The target is an SRPBCC family protein from the Terrabacteria group.

Target sequence: MDIASTTSIARPAAEVFAFVADVRNDPKWHTDILEATLTDDRPVGAGSTFAIKFKPFMGQSEGTTTVASYEPPHRVVMTGRMGKMAPTITLTVEPEGAGSRFTRRVEMHAPGLLRIMAPFMGGWMRKHNAGFLVNLKQVLESRGD

Starting binder sequence: SKEEIDKRLFKMAEDAYILESELSDVIENSDLKSPEAQARIKELIEKLAFGLKEFLKVAKQRQ

Predicted structure:
């Protein structure tokens, strides 16, 4: 399963990246994430791990996210662990005029029977994930006011 | 509506995933000669079969 969503955000790329790459901000815009805690006091970078609590999803309500690649101000790749599932999340920020184009890609290897059902799940998943980016846009564009 | 069908399909897929995961755990962690394990496996297989049949009916409505 591979879902990508994109939006324009009327903020500089460095500002957008700093906000989204810090997973502790996720509850402010990702409506399914309830809490995210960084496991140490170091600045966010490669190897940073967040403990995540989220609305029940696939029989799980908590997990972890680890920063696998950290390339400010443009790209971060994270890997999650959520029971038997290990999604890869890629956040990309590209300059677009005075603002930015933000892309969030979620890749997940579907296990078992979910592989057969996955083609029928994409409609709701894409719409639901696109909604997170609408929230993110609103949050970030209101900050400079 | 298509959105309601898509949401229902997702929920049914989630339920099937949870059942399959539970079945896998029982198979991996139980004595398969145990009557208790055999009864649980039968129950999970029956729930999965019913869930998949209902999923296909709803998926057909999406077309």
């Amino acid at each position: 399963m591979d879902i990508a969503s994109t939006t324009s955000i009327a903020r500089p790329a460095a500002e957008v990246f700093a906000f989204v790459a810090d997973v502790r901000n996720d509850p402010k815009w990702h409506t399914d994430i309830l809490e995210a805690t960084l496991t140490d006091d170091r600045p966010v970078g490669a190897g940073s791990t967040f403990a995540i609590k989220f609305k029940p999803f696939m029989g799980q309500s908590e997990g972890t996210t680890t920063v696998a690649s950290y390339e400010p101000p443009h790209r971060v790749v994270m890997t999650g662990r959520m029971g038997k599932m290990a999604p890869t999340i890629t956040l990309t920020v590209e300059p677009e005029g005075a603002g930015s184009r933000f892309t969030r890609r979620v890749e997940m290897h579907a296990p078992g029977l979910l592989r057969i059902m996955a083609p029928f799940m994409g409609g709701w998943m894409r719409k639901h994930n696109a909604g997170f980016l609408v929230n993110l846009k609103q949050v970030l564009e209101s900050r400079g006011d | 509506s298509k959105e309601e069908i898509d949401k229902r399909l997702f929920k049914m897929a989630e339920d099937a995933y949870i059942l399959e995961s539970e079945l896998s755990d029982v198979i991996e962690n139980s004595d398969l000669k145990s009557p208790e394990a055999q009864a649980r496996i039968k129950e999970l297989i029956e729930k999965l079969a019913f869930g998949l049949k209902e999923f296909l009916k709803v998926a057909k409505q999406r077309q």

All structures and binding outcomes described here are computational predictions, and none has been measured.

## Candidate 1

The starting binder, which is the first parent, receives L9M+A13M+E20H+D25S. Its L9 grazes target F120, A13 rests on target M117 and M121, E20 hydrogen-bonds to the backbone of target L113, and D25 forms a salt bridge with target K84.

The predicted effect is negative, and the parent stays. The complex cannot be modelled reliably, so the new contacts are unknown and no single change can be blamed.

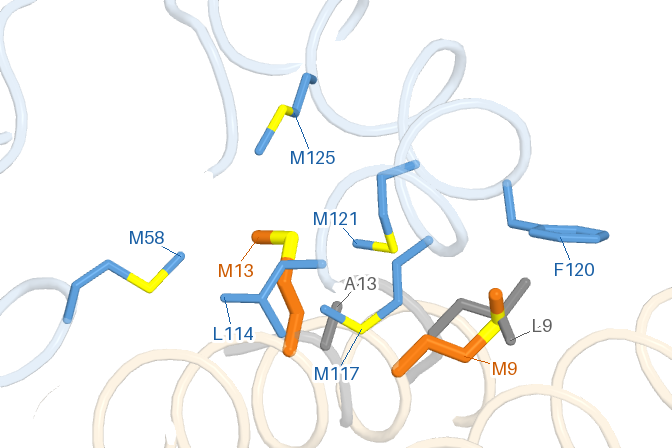
A13M and L9M near target M117, F120 and M121, with old side chains in gray, new ones in orange and target residues in blue. The close-ups each come from a single predicted structure, whose polar contacts are dashed; a bond that most other predictions lack is treated as absent in the text.

## Candidate 2

A13S adds a hydroxyl to the binder's first helix, where alanine lies against target M117 and M121.

Predicted binding is essentially unchanged, and alanine is retained. Serine touches the same methionines, which suggests that a small polar group fits here but offers no advantage.

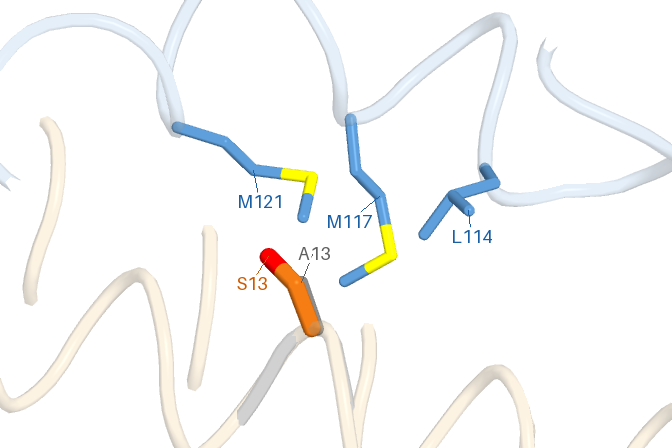
A13S beside target L114, M117 and M121.

## Candidate 3

K7T+A16V alters the first helix, where K7 leans on target W124 and A16 on target M117.

The result is a large predicted gain, and this candidate becomes the parent. V16 reaches target L113 as well as M117, while T7 only brushes target W124. Binder D6 and L52 pick up target G123 and I116, respectively, and binder Y17 loses target P111. Valine plausibly fills a hydrophobic gap that alanine leaves open, though its effect cannot be separated from that of K7T.

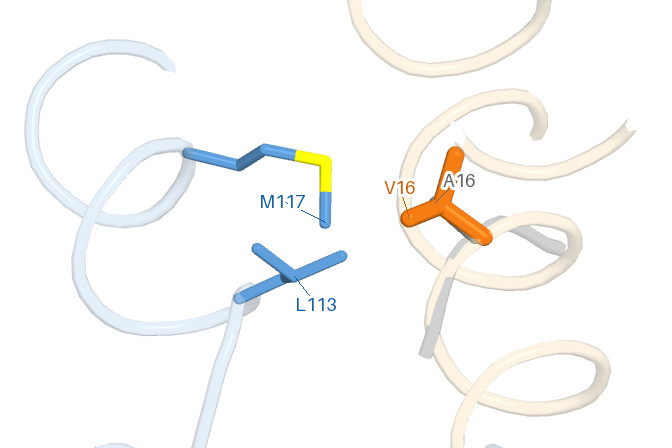
A16V with target L113 and M117.

## Candidate 4

D6M+I18Q+F55M+A59Y spans both binder helices. On the first, D6 contacts target G123 and W124, and I18 target M58 and G59. On the second, F55 covers target M117, F120 and M121, and A59 meets target F120.

This candidate underperforms badly in silico and is dropped. No dependable binding geometry emerges, leaving the cause unresolved.

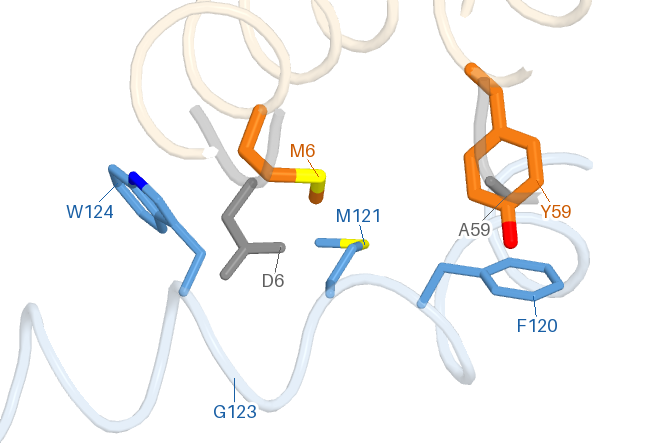
D6M and A59Y near target F120, M121, G123 and W124.

## Candidate 5

Next comes F10I+F55Y+L56W+A59F. Binder F10 nestles among target F57, M58, M121, W124 and M125, while binder F55, A59 and, marginally, L56 border target F120.

The set is predicted to destabilize the complex severely, so the parent stands. The new contacts are too uncertain to read. Losing the F10 ring and crowding target F120 with larger aromatics are both possible causes.

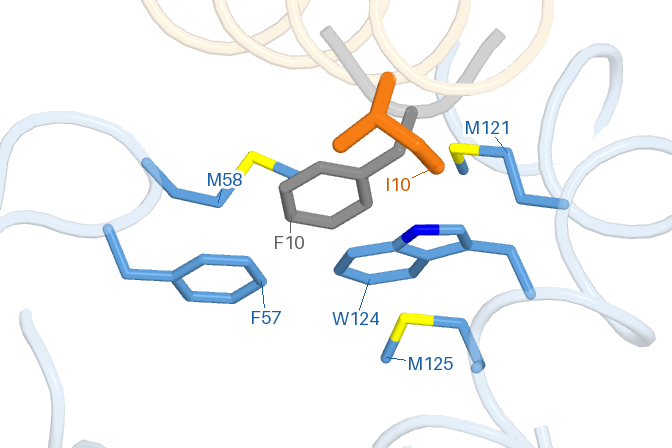
F10I among target F57, M58, M121, W124 and M125.

## Candidate 6

A13V+A59V enlarges two binder alanines, the first facing target M117 and M121, the second target F120.

A large predicted loss follows, and neither is kept. Both valines retain those partners, but binder D6 loses target G123 and W124, and binder L52 trades target I116 for L113. Binder D25 gains a salt bridge to target K84. Such scattered effects suggest that extra bulk at one or both sites shifts the whole binder.

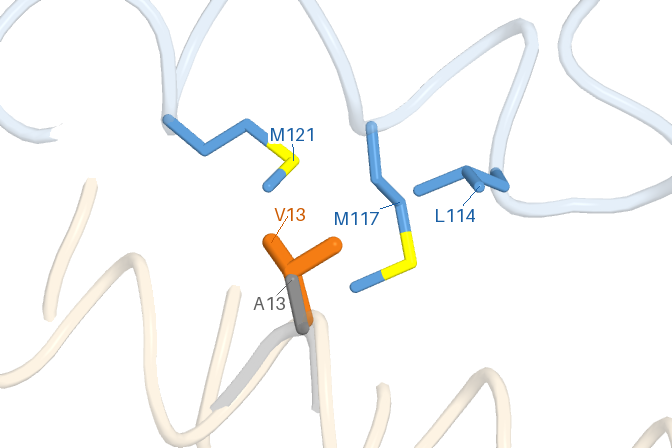
A13V next to target L114, M117 and M121.

## Candidate 7

E20D+L52V shortens two side chains. Binder E20 sits against target G112 and L113, hydrogen-bonding to the latter's backbone, and binder L52 lies on target I116 and M117.

The pair is predicted to impair binding greatly and is discarded. D20 still touches target L113 but lacks the hydrogen bond, probably because aspartate is one methylene shorter. V52 merely skims target L113, which binder L48 now also contacts. Either shortening could account for the loss.

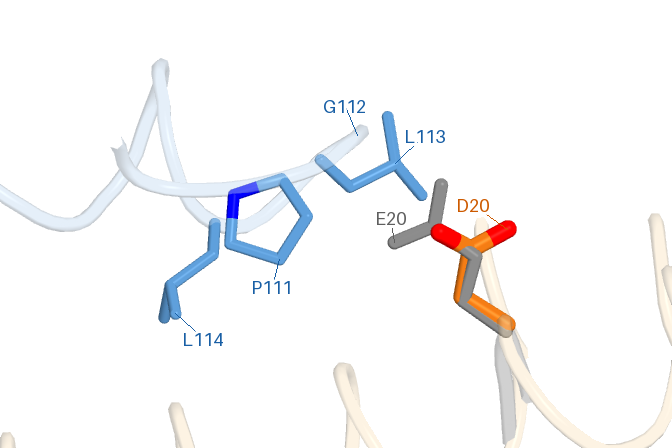
E20D beside target P111, G112, L113 and L114.

## Candidate 8

The changes are F10Y+E14G+L52I+L56M. In the parent, F10 occupies its hydrophobic cluster, E14 hydrogen-bonds to the backbone of target M58, L52 touches target I116 and M117, and L56 grazes target F120.

The predicted effect is strongly negative, leaving the parent in place. Y10 loses target M58 and M125, G14 loses the hydrogen bond, I52 moves to target L113, and M56 settles on target F120. A hydroxyl may be unwelcome in the greasy cluster, and glycine has no side chain to bond with, but neither effect is isolated.

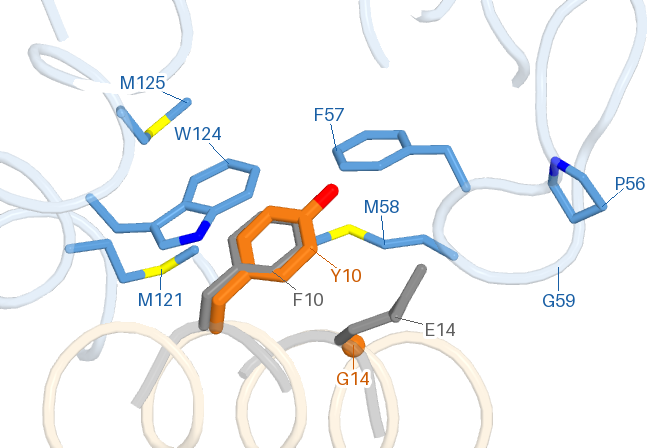
F10Y and E14G with target F57, M58, M121, W124 and M125.

## Candidate 9

V16A+S34D+I45G+G51A combines a reversal at binder V16, which contacts target L113 and M117, with changes at loop and second-helix positions that have no lasting target contact.

This brings a large predicted loss and is set aside. A16 reaches only target M117, binder L52 loses target I116, and binder L48 gains target L113. The result fits a useful role for valine, although I45G could also weaken the binder's own helix.

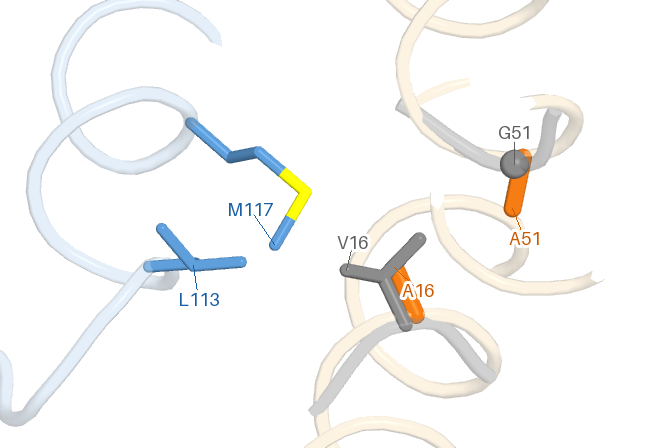
V16A and G51A, shown with target L113 and M117.

## Candidate 10

V16Q+Y17A+L56Q+A59T makes the binder's face less hydrophobic. Its Y17 lies across target M58, M85 and L114, V16 meets target L113 and M117, and L56 and A59 sit by target F120.

In silico it underperforms the parent by a wide margin and goes no further. Without a trustworthy model of the complex, lost nonpolar packing is only a reasonable guess.

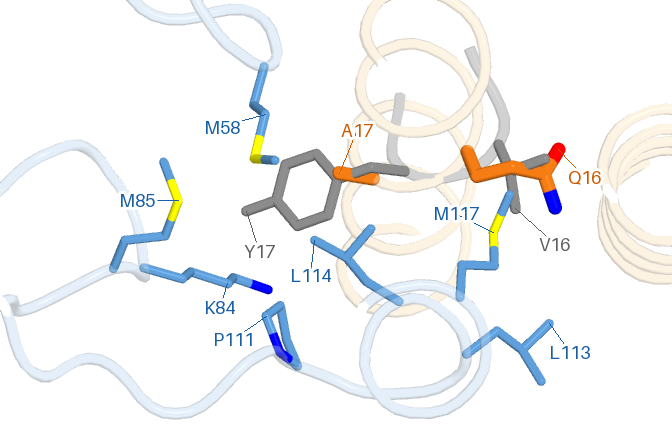
Y17A and V16Q near target M58, M85, L113, L114 and M117.

## Candidate 11

E3I+D6T+F10Y+L52K replaces binder E3, which pairs with target K127, along with D6 and F10, both on target W124, and L52, on target I116 and M117.

Binding is predicted to be sharply impaired, and the parent is retained. The binder's placement is uncertain. Removing a salt bridge and putting lysine against a nonpolar patch could each be costly.

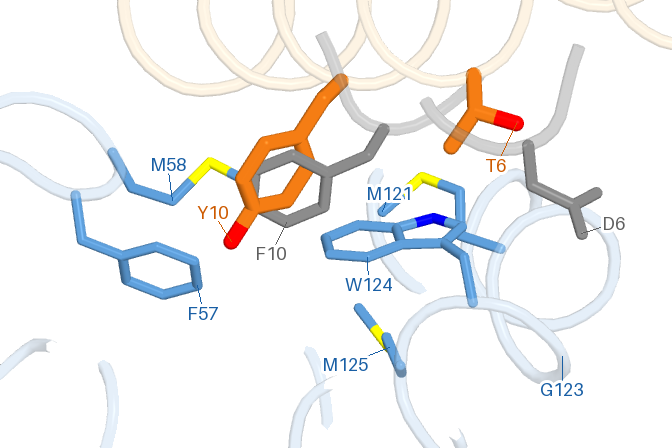
F10Y and D6T near target F57, M121, G123 and W124.

## Candidate 12

A13G removes the binder methyl group that rests on target M117 and M121.

This change is predicted to improve binding, giving a new parent. G13 makes only glancing contact with those methionines, and binder F10 loses target M58, so added contacts do not explain the gain. Space may be tight here, with glycine letting the helix seat more comfortably. That would fit the neutral serine and the losses in candidates carrying valine or methionine.

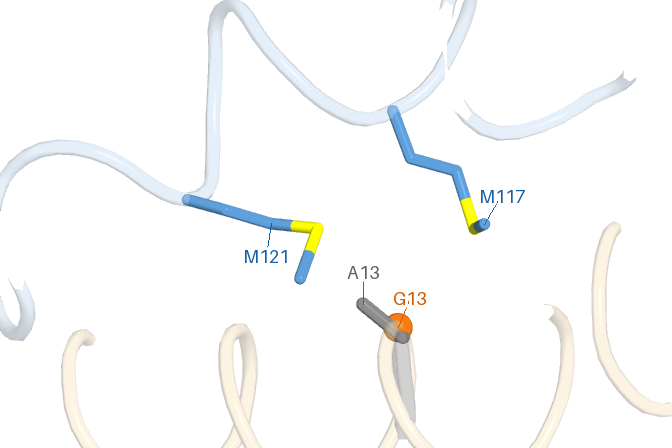
A13G opposite target M117 and M121.

## Candidate 13

T7I+E14L swaps two polar binder residues for hydrophobic ones. In this parent T7 lies against target W124, and E14 hydrogen-bonds to the backbone of target M58.

The predicted loss is large, and both changes are dropped. I7 keeps target W124 and L14 touches target F57 and M58, but the backbone hydrogen bond disappears, as does one between binder S24 and target K84. The extra nonpolar contact apparently cannot repay those bonds.

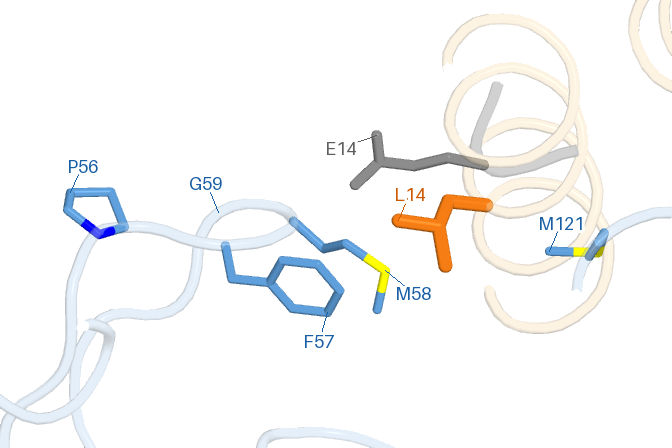
E14L beside target P56, F57, M58 and G59.

## Candidate 14

S21D+I45T changes one position on each binder helix, neither in steady contact with the target.

The predicted effect is about neutral, so the parent stays. D21 forms a salt bridge with target K84, while T45 remains off the interface. The charge pair may earn little because water competes for both groups, or I45T may offset a benefit.

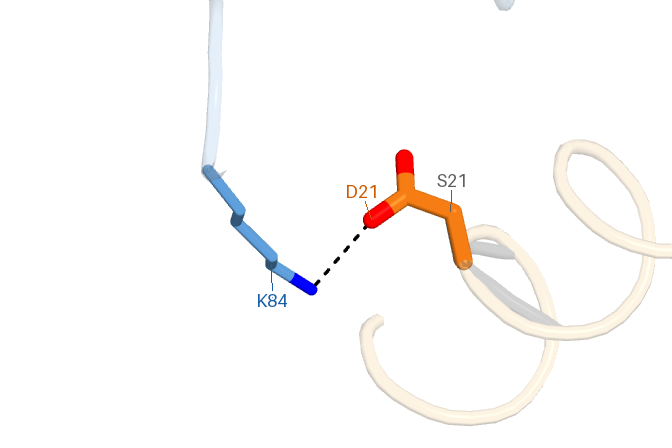
S21D with target K84.

## Candidate 15

E20L acts alone on the binder glutamate that contacts target G112 and hydrogen-bonds to the backbone of target L113.

It is predicted to destabilize the complex greatly and is rejected. Leucine only brushes target L113 and L114, and binder S24 loses its hydrogen bond to target K84. Target L113 begins a helix, where backbone NH groups typically lack partners. Glutamate probably caps that end, which leucine cannot do and the shorter aspartate fails to do in candidate 7.

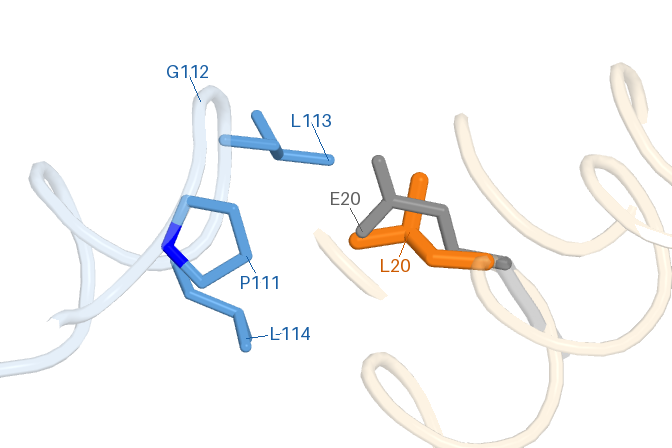
E20L near target P111, G112, L113 and L114.

## Candidate 16

L9T+E14N alters binder L9, which lightly touches target F120 and M121, and binder E14, the backbone partner of target M58.

The candidate underperforms in silico and is not adopted. Yet N14 preserves the hydrogen bond, T9 rests on target F120, and binder F10 regains target M58. The contacts do not explain the loss, though both new residues favor helices less than those they replace.

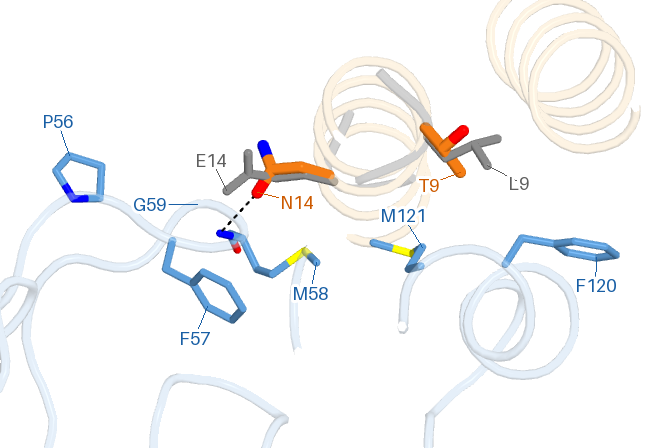
E14N and L9T with target F57, M58, F120 and M121.

## Candidate 17

Y17Q+E20W+S24E+L52V involves binder Y17 on target M58, M85 and L114, binder E20 and S24 hydrogen-bonded to target L113 and K84, respectively, and binder L52 on target M117.

A strongly negative predicted effect leaves the parent unchanged. Q17 gains a backbone hydrogen bond to target L114 but loses target M85, and E24 forms a salt bridge with target K84. W20 keeps glutamate's neighbors without its hydrogen bond, and V52 just grazes target L113. The new polar links seem insufficient to replace what is lost.

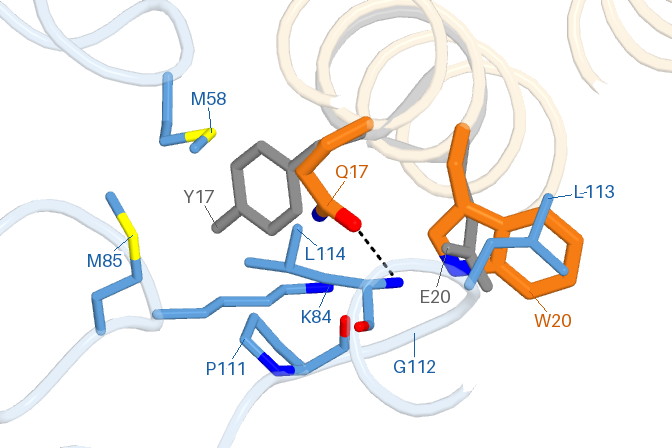
Y17Q and E20W near target M58, M85, G112, L113 and L114.

## Candidate 18

Y17I+F55V exchanges two binder rings for branched side chains. Y17 spans target M58, M85 and L114, and F55 spans target M117, F120 and M121.

The pair is predicted to impair binding severely and is left behind. I17 no longer reaches target M85, nor V55 target M121. Binder L52 also loses target M117, although binder L56 gains target F120. The smaller residues probably cover these broad surfaces less well.

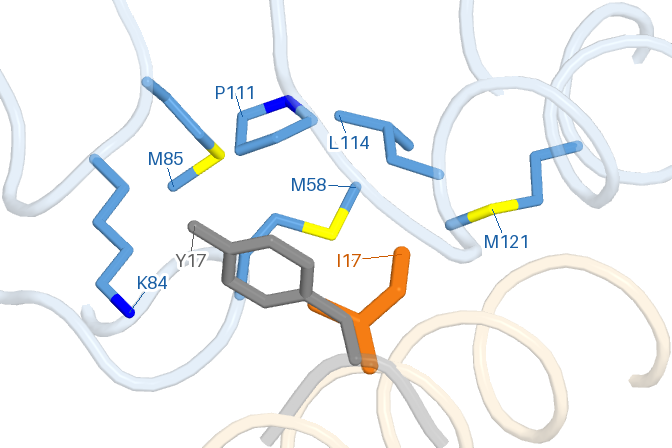
Y17I beside target M58, M85 and L114.

## Candidate 19

In E4A+S21D+I27L+L52F, only binder L52 starts with a steady contact, to target M117.

The combination outperforms the parent in silico and is carried forward. F52 spreads across target L113, I116 and M117, D21 pairs with target K84, and A4 and L27 stay off the interface. Since the earlier candidate with S21D is neutral, the wider reach of phenylalanine is a plausible explanation, but no variant isolates it.

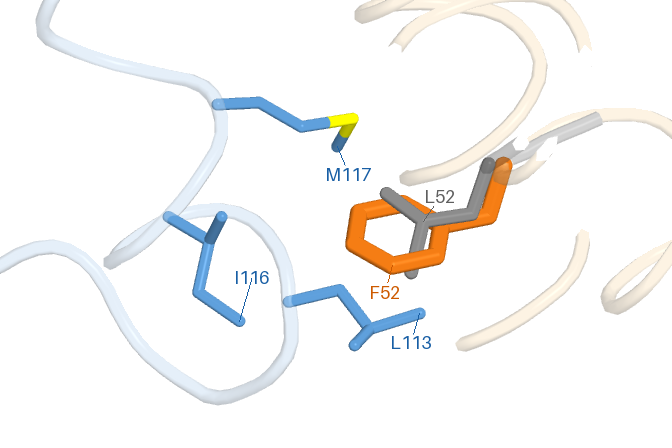
L52F against target L113, I116 and M117.

## The final design

Candidate 19 is the best overall, with a large predicted gain over the start and a confidently modelled interface. It carries E4A+K7T+A13G+A16V+S21D+I27L+L52F.

Final binder sequence: SKEAIDTRLFKMGEDVYILEDELSDVLENSDLKSPEAQARIKELIEKLAFGFKEFLKVAKQRQ

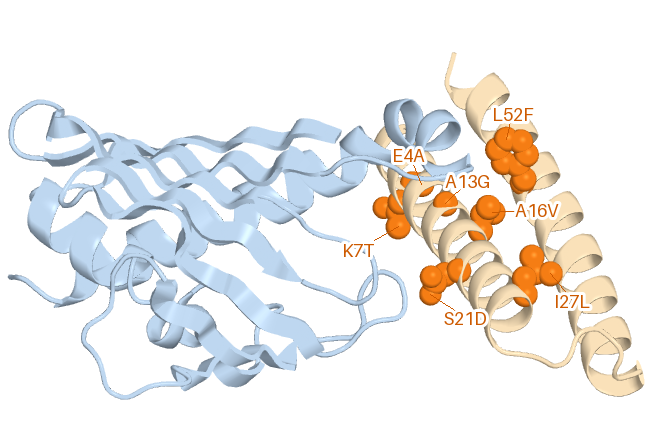
The final complex, with the target in pale blue, the binder in pale orange and side chains that differ from the start as orange spheres.

## What this target wants

The predictions favor broad hydrophobic coverage of a methionine-rich surface. Binder F10 sits among target F57, M121, W124 and M125, binder Y17 covers target M58, M85 and L114, and binder F55 covers target M117, F120 and M121. Valine at binder position 16 and phenylalanine at 52 extend the packing around target L113 and M117. Most of this evidence comes from combined changes, whereas single changes support a very small residue at binder position 13, preferably glycine.

The favored polar anchors are glutamates at binder positions 14 and 20, which bond to the backbones of target M58 and L113, with the clearest evidence for E20. Salt bridges from binder E3 to target K127 and from binder D21 and D25 to target K84 accompany them, though their individual value is not established.

The predictions argue against bulk at binder position 13 and against replacing either glutamate anchor with a hydrophobic residue. More tentatively, they disfavor enlarging binder A59, trimming the interface's aromatic rings, and placing a short or charged side chain at binder position 52.